The target is large ribosomal subunit protein eL30 from Candidatus Verstraetearchaeota: MDISKELKIAMSTGKVEIGFKTSLKAINNKKAKLIIVASNIPEKMKSKIEAKCNNVPIYIFPGTSWELGSVCGRPHMVSTVAIIDPGESSILKIKEG

The starting binder is an antibody Fv: VH: QVQLVQSGAEVKKPGASVKVSCKASGYTSTDSYIHWVRQAPGQGLEWMGRIRTNGDDIKYAPRLQDRVTMTRDTSTSTVYMELSSLRSEDTAVYYCARDLGSRNEGFDYWGQGTTVTVSS VL: DVVMTQSPLSLPVTLGQPASISCKSSQSLLADDGETYLNWFQQRPGQSPRRLIYEVSKRDSGVPDRFSGSGSGTDFTLKISRVEAEDVGVYYCMQSYYQVLTFGQGTRLEIK

Computed backbone of the complex, before any changes:
């Protein structure tokens, strides 16, 4: 699976929260179906997500926050993304392996 | 210990190209970035771009993107910065700097600098 | 591009006295993770830059505690509580949040 391609499809055809704060809010509101984190996410932030994510799967993106930001079409680093609606993407299948 | 060792000084004519190398040693991480920063005489620091040492991610400063090319050789832990169509205003010291991809690990080690002089 | 503006550009200081350098960004450096990607570098005469401060206020290893950073959002300050002769050099702020990294113009600190 090309995670970058599927994330772009989810952003264009589904619903995705981009950013740590907005992703955590989606987790707290029980709307997140998958959480994607950059490989270099700070341990404090990762621990905070793990403490609140309950049963929501967490996937480590195979790239840094610079790369995840670029995939998300942002001018800045992105450490965390929450998938609410995969749309036409197969992104939720990544949690199967 | 971590070291970034750059190639030696270069003297070039306008219109030529220069290729500066930056060899990393003293650490084994393969998922990092090397940034290039230049400093013209008496001037401040200008970020030129970054290259991921074990991947395809490259970002160039927009002002330089049509003249700069960054490449890597993972077998030698070396990155290269090539600047083409040189002008006198490209005279500067060129630095490489390490970024392991996290906030407290960015720009923690710098190369010694490479002086590039562009003169007719 | 994010513009980083330092003041003053030239800072003559008497040994043992405090020094303060301002850095202002044209856009907020506060990430949605609650962290702020503002760094300070020192460049001594004839040397490569050295990182002093990351994340606004966190001192790098081996940096004396007379150096401190503060600020938030768009306004940042580097302070030296008592200037020593070895502090002579140029100080730069830099943002590392946006894809295109940018430095301030530099502040030249001199002993008068």

Residues are numbered sequentially along each chain. Antibody residues are marked heavy or light, and all others belong to the target. The structures are computer models, and every effect on binding is predicted from them, not measured.

The site combines helical residues, including Phe20, Met45, Trp66 and Glu67, with loops, notably the stretch from Arg74 to Ser79. Trp66 lies against heavy Tyr33, heavy Arg50, light Gln99 and light Leu101, while Glu67 forms a salt bridge with heavy Arg52. CDR-L3 follows the target from Pro75 to Met77, and CDR-L1 meets it around Phe20. Each step is compared with the working design, the best so far, which is initially the starting Fv.

Step 1 makes the substitution heavy R50Y in CDR-H2, and predicted affinity decreases sharply. The arginine rests against Trp66, but with tyrosine the antibody cannot be placed reliably on the target. A rigid ring may be a poor replacement for a flexible, cationic side chain beside the indole.

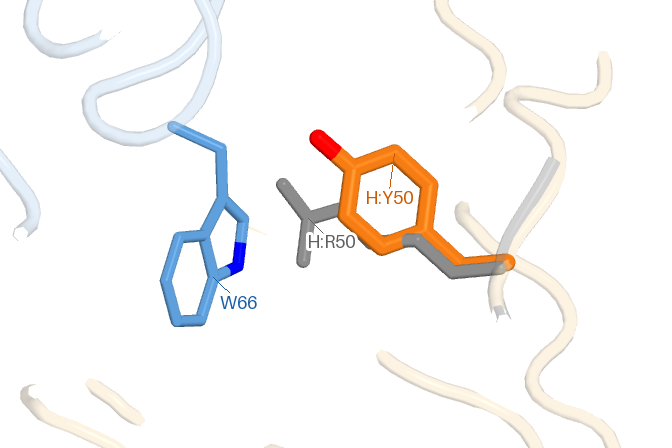
Heavy R50Y near target Trp66, overlaid on the earlier pose, with the old side chain gray, the new one orange and the target blue. In every panel, a dashed line is a polar contact in that particular model; a bond that most other predictions lack is treated as absent in the text.

Step 2 introduces light D32Y in CDR-L1. Predicted affinity decreases. The aspartate touches Gly19 and hydrogen bonds with the main chain of Phe20 and Lys21, whereas tyrosine lies against Ile18 instead. A small hydrogen bond acceptor probably suits this stretch of backbone better than a bulky ring.

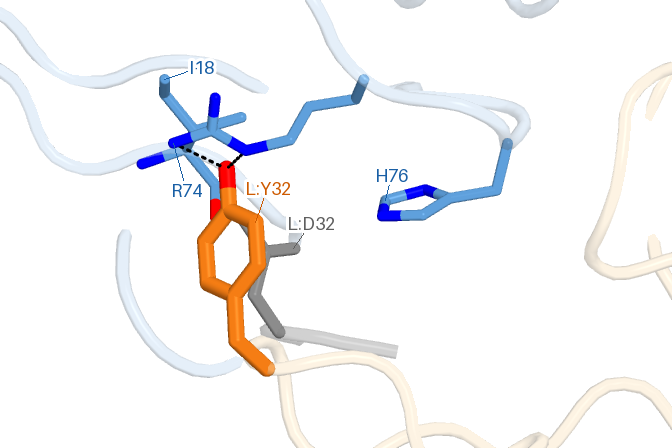
Light D32Y with target Ile18, Arg74 and His76, the old binder overlaid on the new pose.

Step 3 combines light D32H with light Q99M in CDR-L3, giving a large decrease in predicted affinity. Both original side chains hydrogen bond to target backbone, at Phe20 and Trp66 respectively. Losing those bonds could be costly, but the variant's placement is uncertain and the two effects cannot be separated.

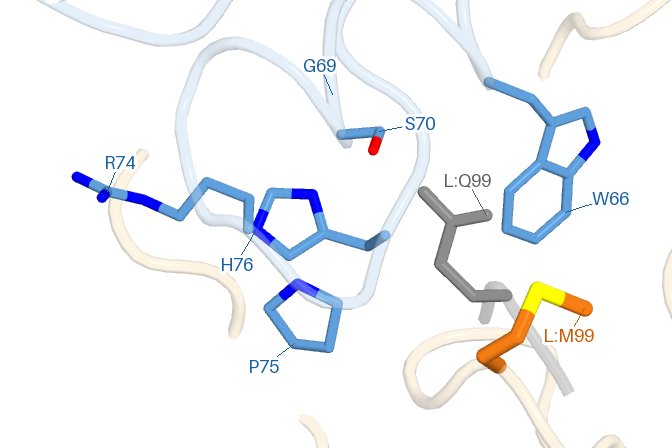
Light Q99M among target Trp66, Gly69, Ser70 and Pro75.

In step 4, light Q99F, predicted affinity decreases. Phenylalanine keeps the packing and main-chain hydrogen bond with Pro75, but loses glutamine's packing and hydrogen bond with Trp66. Light Tyr98 also leaves Pro75. Glutamine appears to bridge helix and loop in a way that a nonpolar ring cannot.

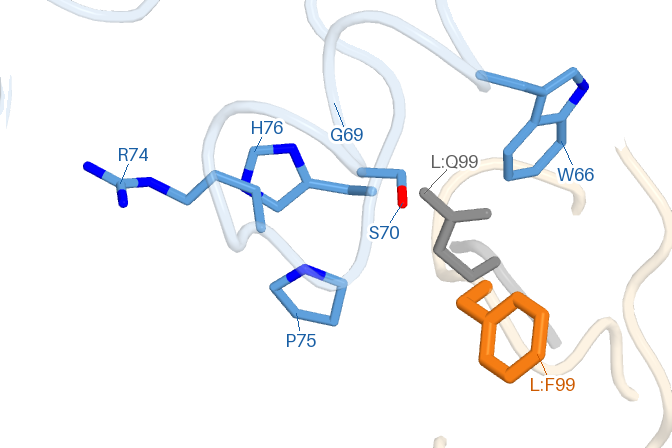
Light Q99F with target Trp66, Pro75 and His76.

Step 5 tests heavy R50W, and predicted affinity decreases. Although two tryptophans can stack in principle, the new ring makes no lasting contact with the target, and arginine's packing against Trp66 goes unreplaced. As in step 1, reach and charge may matter more than aromatic surface.

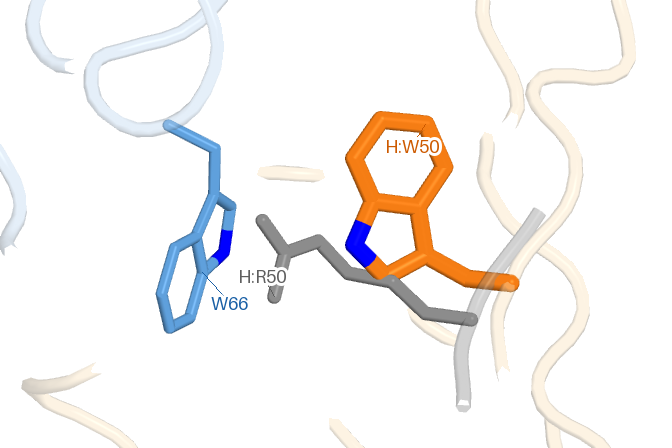
Heavy R50W beside target Trp66.

With heavy S102E in CDR-H3, step 6 increases predicted affinity. Serine and glutamate both merely graze Asn40, so their own contacts do not explain the gain. Neighboring heavy Arg103 now lies against Pro42, which suggests an indirect effect on the loop's conformation. The substitution enters the working design.

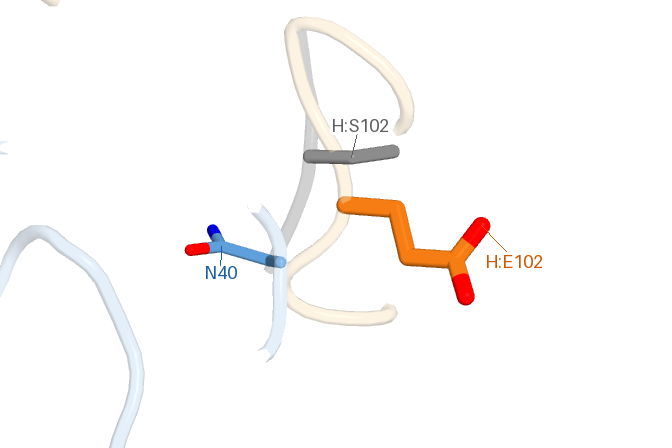
Heavy S102E beside target Asn40.

Step 7 makes light D32W, and predicted affinity decreases steeply. In the working design, the aspartate fits against Gly19, Phe20 and Lys21 and hydrogen bonds to the backbone of the latter two. Tryptophan only brushes Gly19, Lys21 and Thr22. Like tyrosine, it seems unable to reproduce this close polar fit.

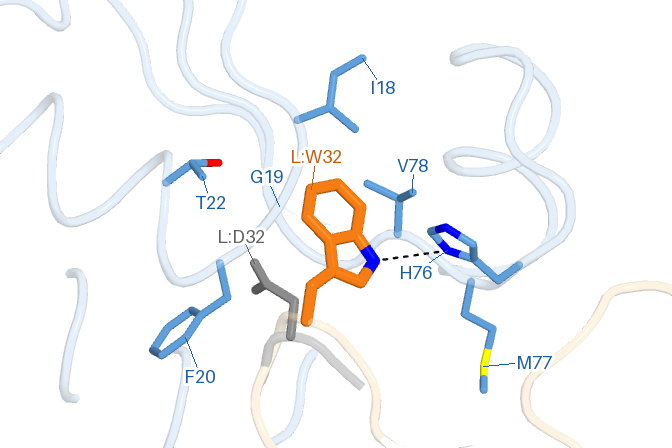
Light D32W with target Gly19, Phe20 and Thr22.

Step 8 pairs light D32I with light D33Y. Predicted affinity decreases greatly. The pair replaces both the backbone-binding aspartate and its neighbor, which contacts Phe20 and Met45, and no dependable model of the complex results. Isoleucine's side chain cannot hydrogen bond, making it a plausible cause, but neither substitution is tested alone.

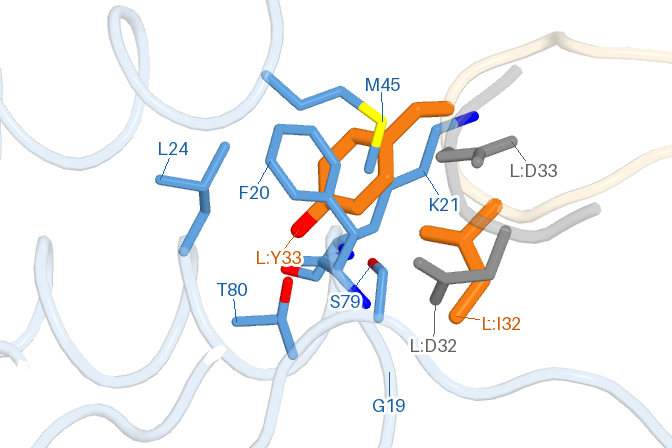
Light D32I and D33Y near target Phe20, Lys21 and Met45, overlaid on the earlier pose.

Step 9, light Y98R in CDR-L3, brings a large decrease in predicted affinity. Tyrosine covers Pro75 and His76, while arginine retains only Pro75. Adjacent light Tyr97 also loses its hydrogen bond to His76 and its main-chain bond and packing with Met77. The ring at light position 98 thus probably helps keep the two loops aligned.

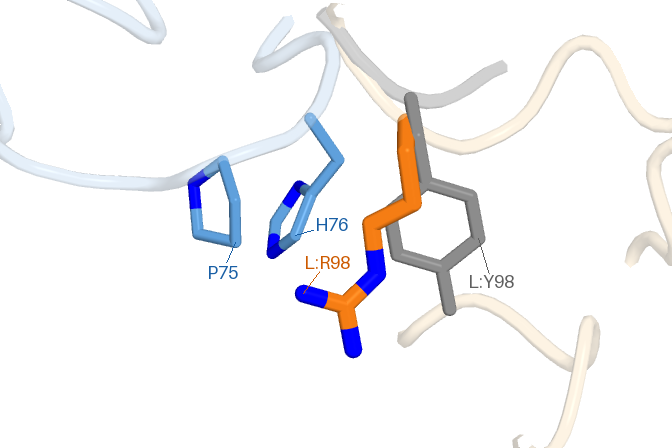
Light Y98R with target Pro75 and His76.

In step 10, heavy Y33A in CDR-H1, predicted affinity decreases sharply. Tyrosine hydrogen bonds to Thr64 and lies against both Thr64 and Trp66. Alanine maintains none of these contacts, presumably because it is too small, and a new contact between heavy Arg52 and Thr64 does not compensate.

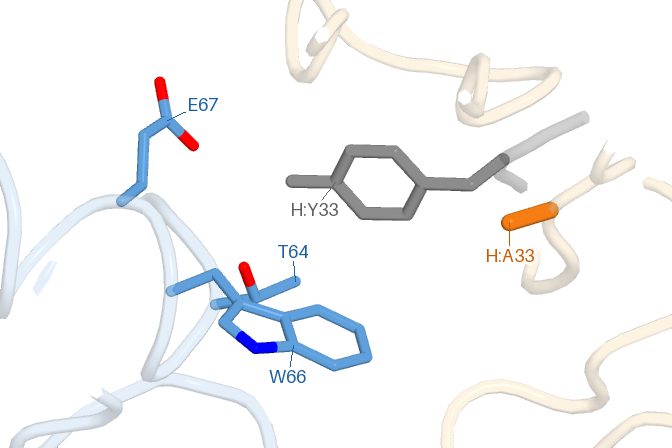
Heavy Y33A with target Thr64, Trp66 and Glu67.

Step 11 joins heavy T53P in CDR-H2 to light Q99L, and predicted affinity decreases greatly. The threonine has no persistent target contact, though proline could distort its loop. Leucine lacks the amide with which glutamine bonds to the Trp66 backbone. Either could contribute, and the modelled complex is too uncertain to show the new contacts.

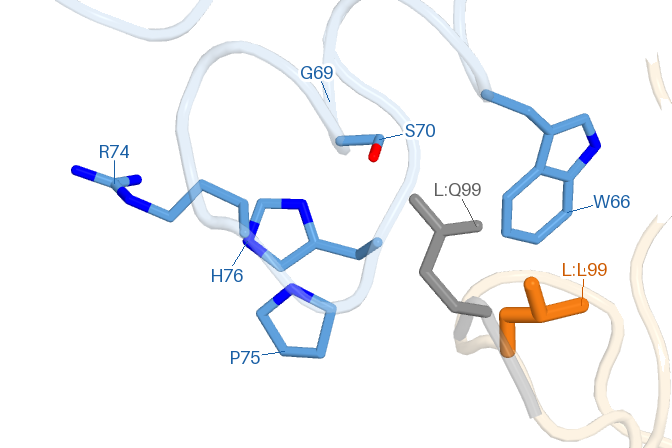
Light Q99L among target Trp66, Ser70, Arg74 and Pro75.

Step 12 combines light D33F in CDR-L1 with light S96R in CDR-L3. Predicted affinity increases. Phenylalanine puts a ring in place of a charge against nonpolar Phe20, although the Met45 contact is lost. Arginine settles against Trp66, which serine only skims, and light Tyr98 gains a hydrogen bond from its backbone to Trp66. Either substitution could account for the gain, and both are carried forward.

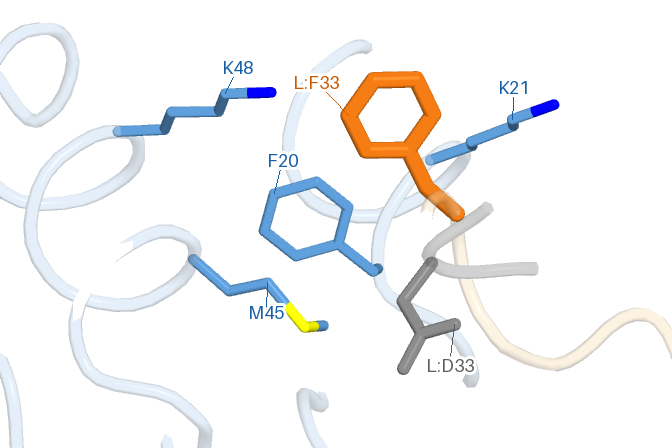
Light D33F with target Phe20, Lys21, Met45 and Lys48.

Step 13 makes light F33W, and predicted affinity increases. Where phenylalanine meets only Phe20, tryptophan also reaches Pro42, Met45, Met77, Val78 and Ser79. The larger indole appears to fill a mostly hydrophobic recess formed by separate segments of the target. It is kept in the working design.

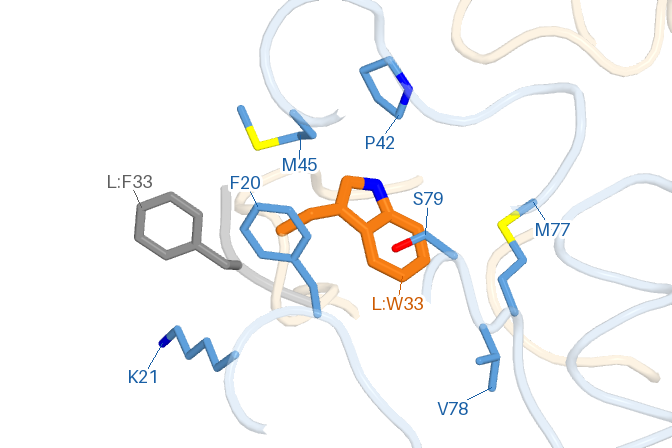
Light F33W among target Phe20, Pro42, Met45, Met77, Val78 and Ser79.

Step 14, light R96I, leaves predicted affinity about the same. Arginine's packing against Trp66 gives way to a hydrogen bond from the isoleucine backbone. Light Tyr98 loses its bond to Trp66 and light Gln99 its packing there, while heavy Tyr33 gains a hydrogen bond to Glu67. These exchanges may balance, and a positive charge seems unnecessary here. The working design retains arginine.

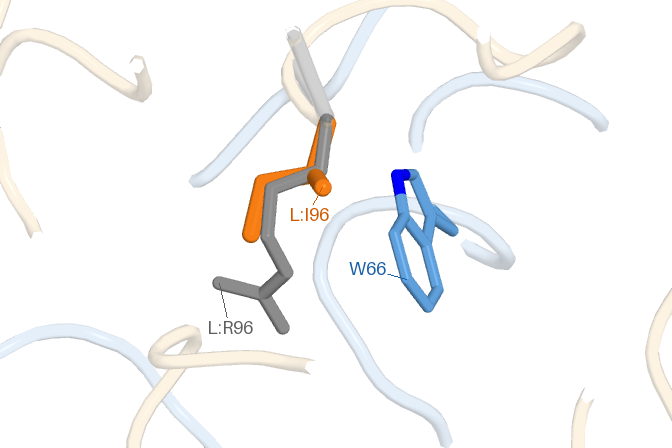
Light R96I beside target Trp66.

Step 15 introduces heavy Y33L together with heavy R50F, with a large decrease in predicted affinity. Both new residues still touch Trp66, but the Thr64 contacts disappear and the antibody shifts on the target. Heavy His35 leaves Trp66, and Glu67 loses both its salt bridge with heavy Arg52 and its contact with heavy Asp57. This wider rearrangement may explain the loss, which cannot be assigned to either substitution alone.

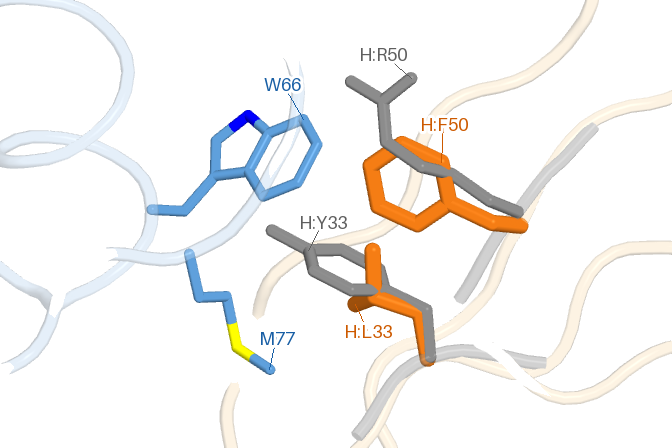
Heavy Y33L and R50F with target Trp66 and Met77, the old binder overlaid on the new pose.

In step 16, heavy Y33V, predicted affinity is essentially unchanged. Valine gives up tyrosine's hydrogen bond and scarcely reaches Thr64 or Trp66. However, heavy Arg52 gains a hydrogen bond to the Pro62 backbone, and the backbone of light Arg96 gains one to Trp66. These may compensate, although the contacts do not fully explain why valine is tolerated when alanine, in an earlier background, is not. Tyrosine stays.

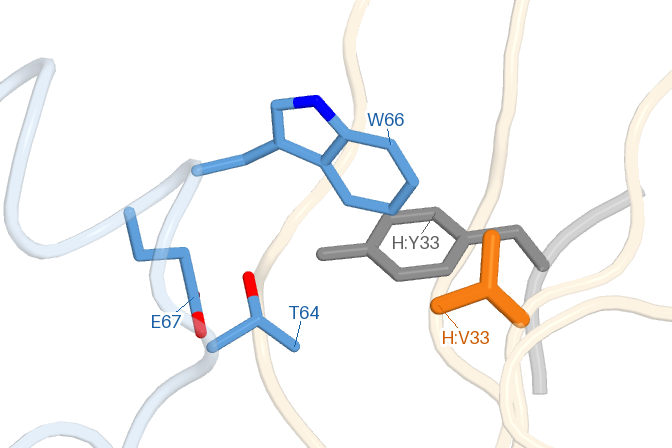
Heavy Y33V with target Thr64, Trp66 and Glu67.

The best design is that of step 13, which differs from the start by heavy S102E, light D33W and light S96R. Its interface is modelled with confidence, and its predicted affinity is far higher than that of the starting Fv.

Its sequence is: VH: QVQLVQSGAEVKKPGASVKVSCKASGYTSTDSYIHWVRQAPGQGLEWMGRIRTNGDDIKYAPRLQDRVTMTRDTSTSTVYMELSSLRSEDTAVYYCARDLGERNEGFDYWGQGTTVTVSS VL: DVVMTQSPLSLPVTLGQPASISCKSSQSLLADWGETYLNWFQQRPGQSPRRLIYEVSKRDSGVPDRFSGSGSGTDFTLKISRVEAEDVGVYYCMQRYYQVLTFGQGTRLEIK

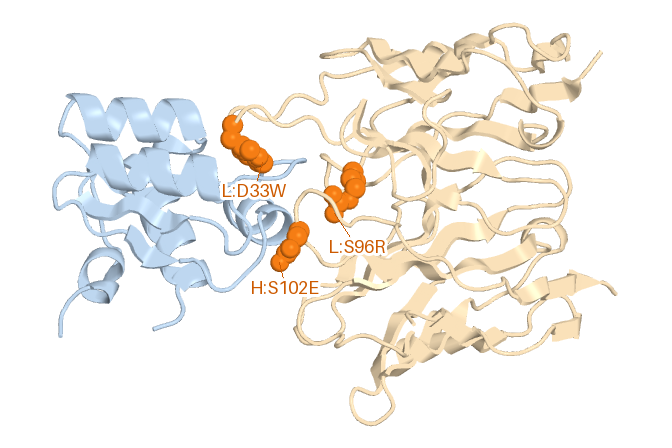
The final complex, with the target pale blue, the binder pale orange and the side chains that differ from the start as orange spheres.

Against this target, the predictions favor different chemistry at adjacent CDR-L1 positions: a small acceptor, light Asp32, for the backbone of Phe20 and Lys21, and a large aromatic, light Trp33, for the hydrophobic surface between Phe20, Met45 and Met77. In CDR-L3 they favor keeping light Tyr97 and Tyr98 along Pro75 to Met77, with the amide of light Gln99 reaching the Trp66 backbone. Light position 96 accepts arginine or isoleucine.

On the heavy chain, they favor Arg50 against target Trp66, an intact salt bridge from heavy Arg52 to Glu67, glutamate over serine at position 102, and tyrosine or valine at position 33. The changes to avoid are rings at heavy position 50 or light position 32, phenylalanine at light position 99, arginine at light position 98 and alanine at heavy position 33. Added bulk is predicted to help where hydrophobic surface awaits it, and to hurt where it displaces hydrogen bonds to the target's backbone.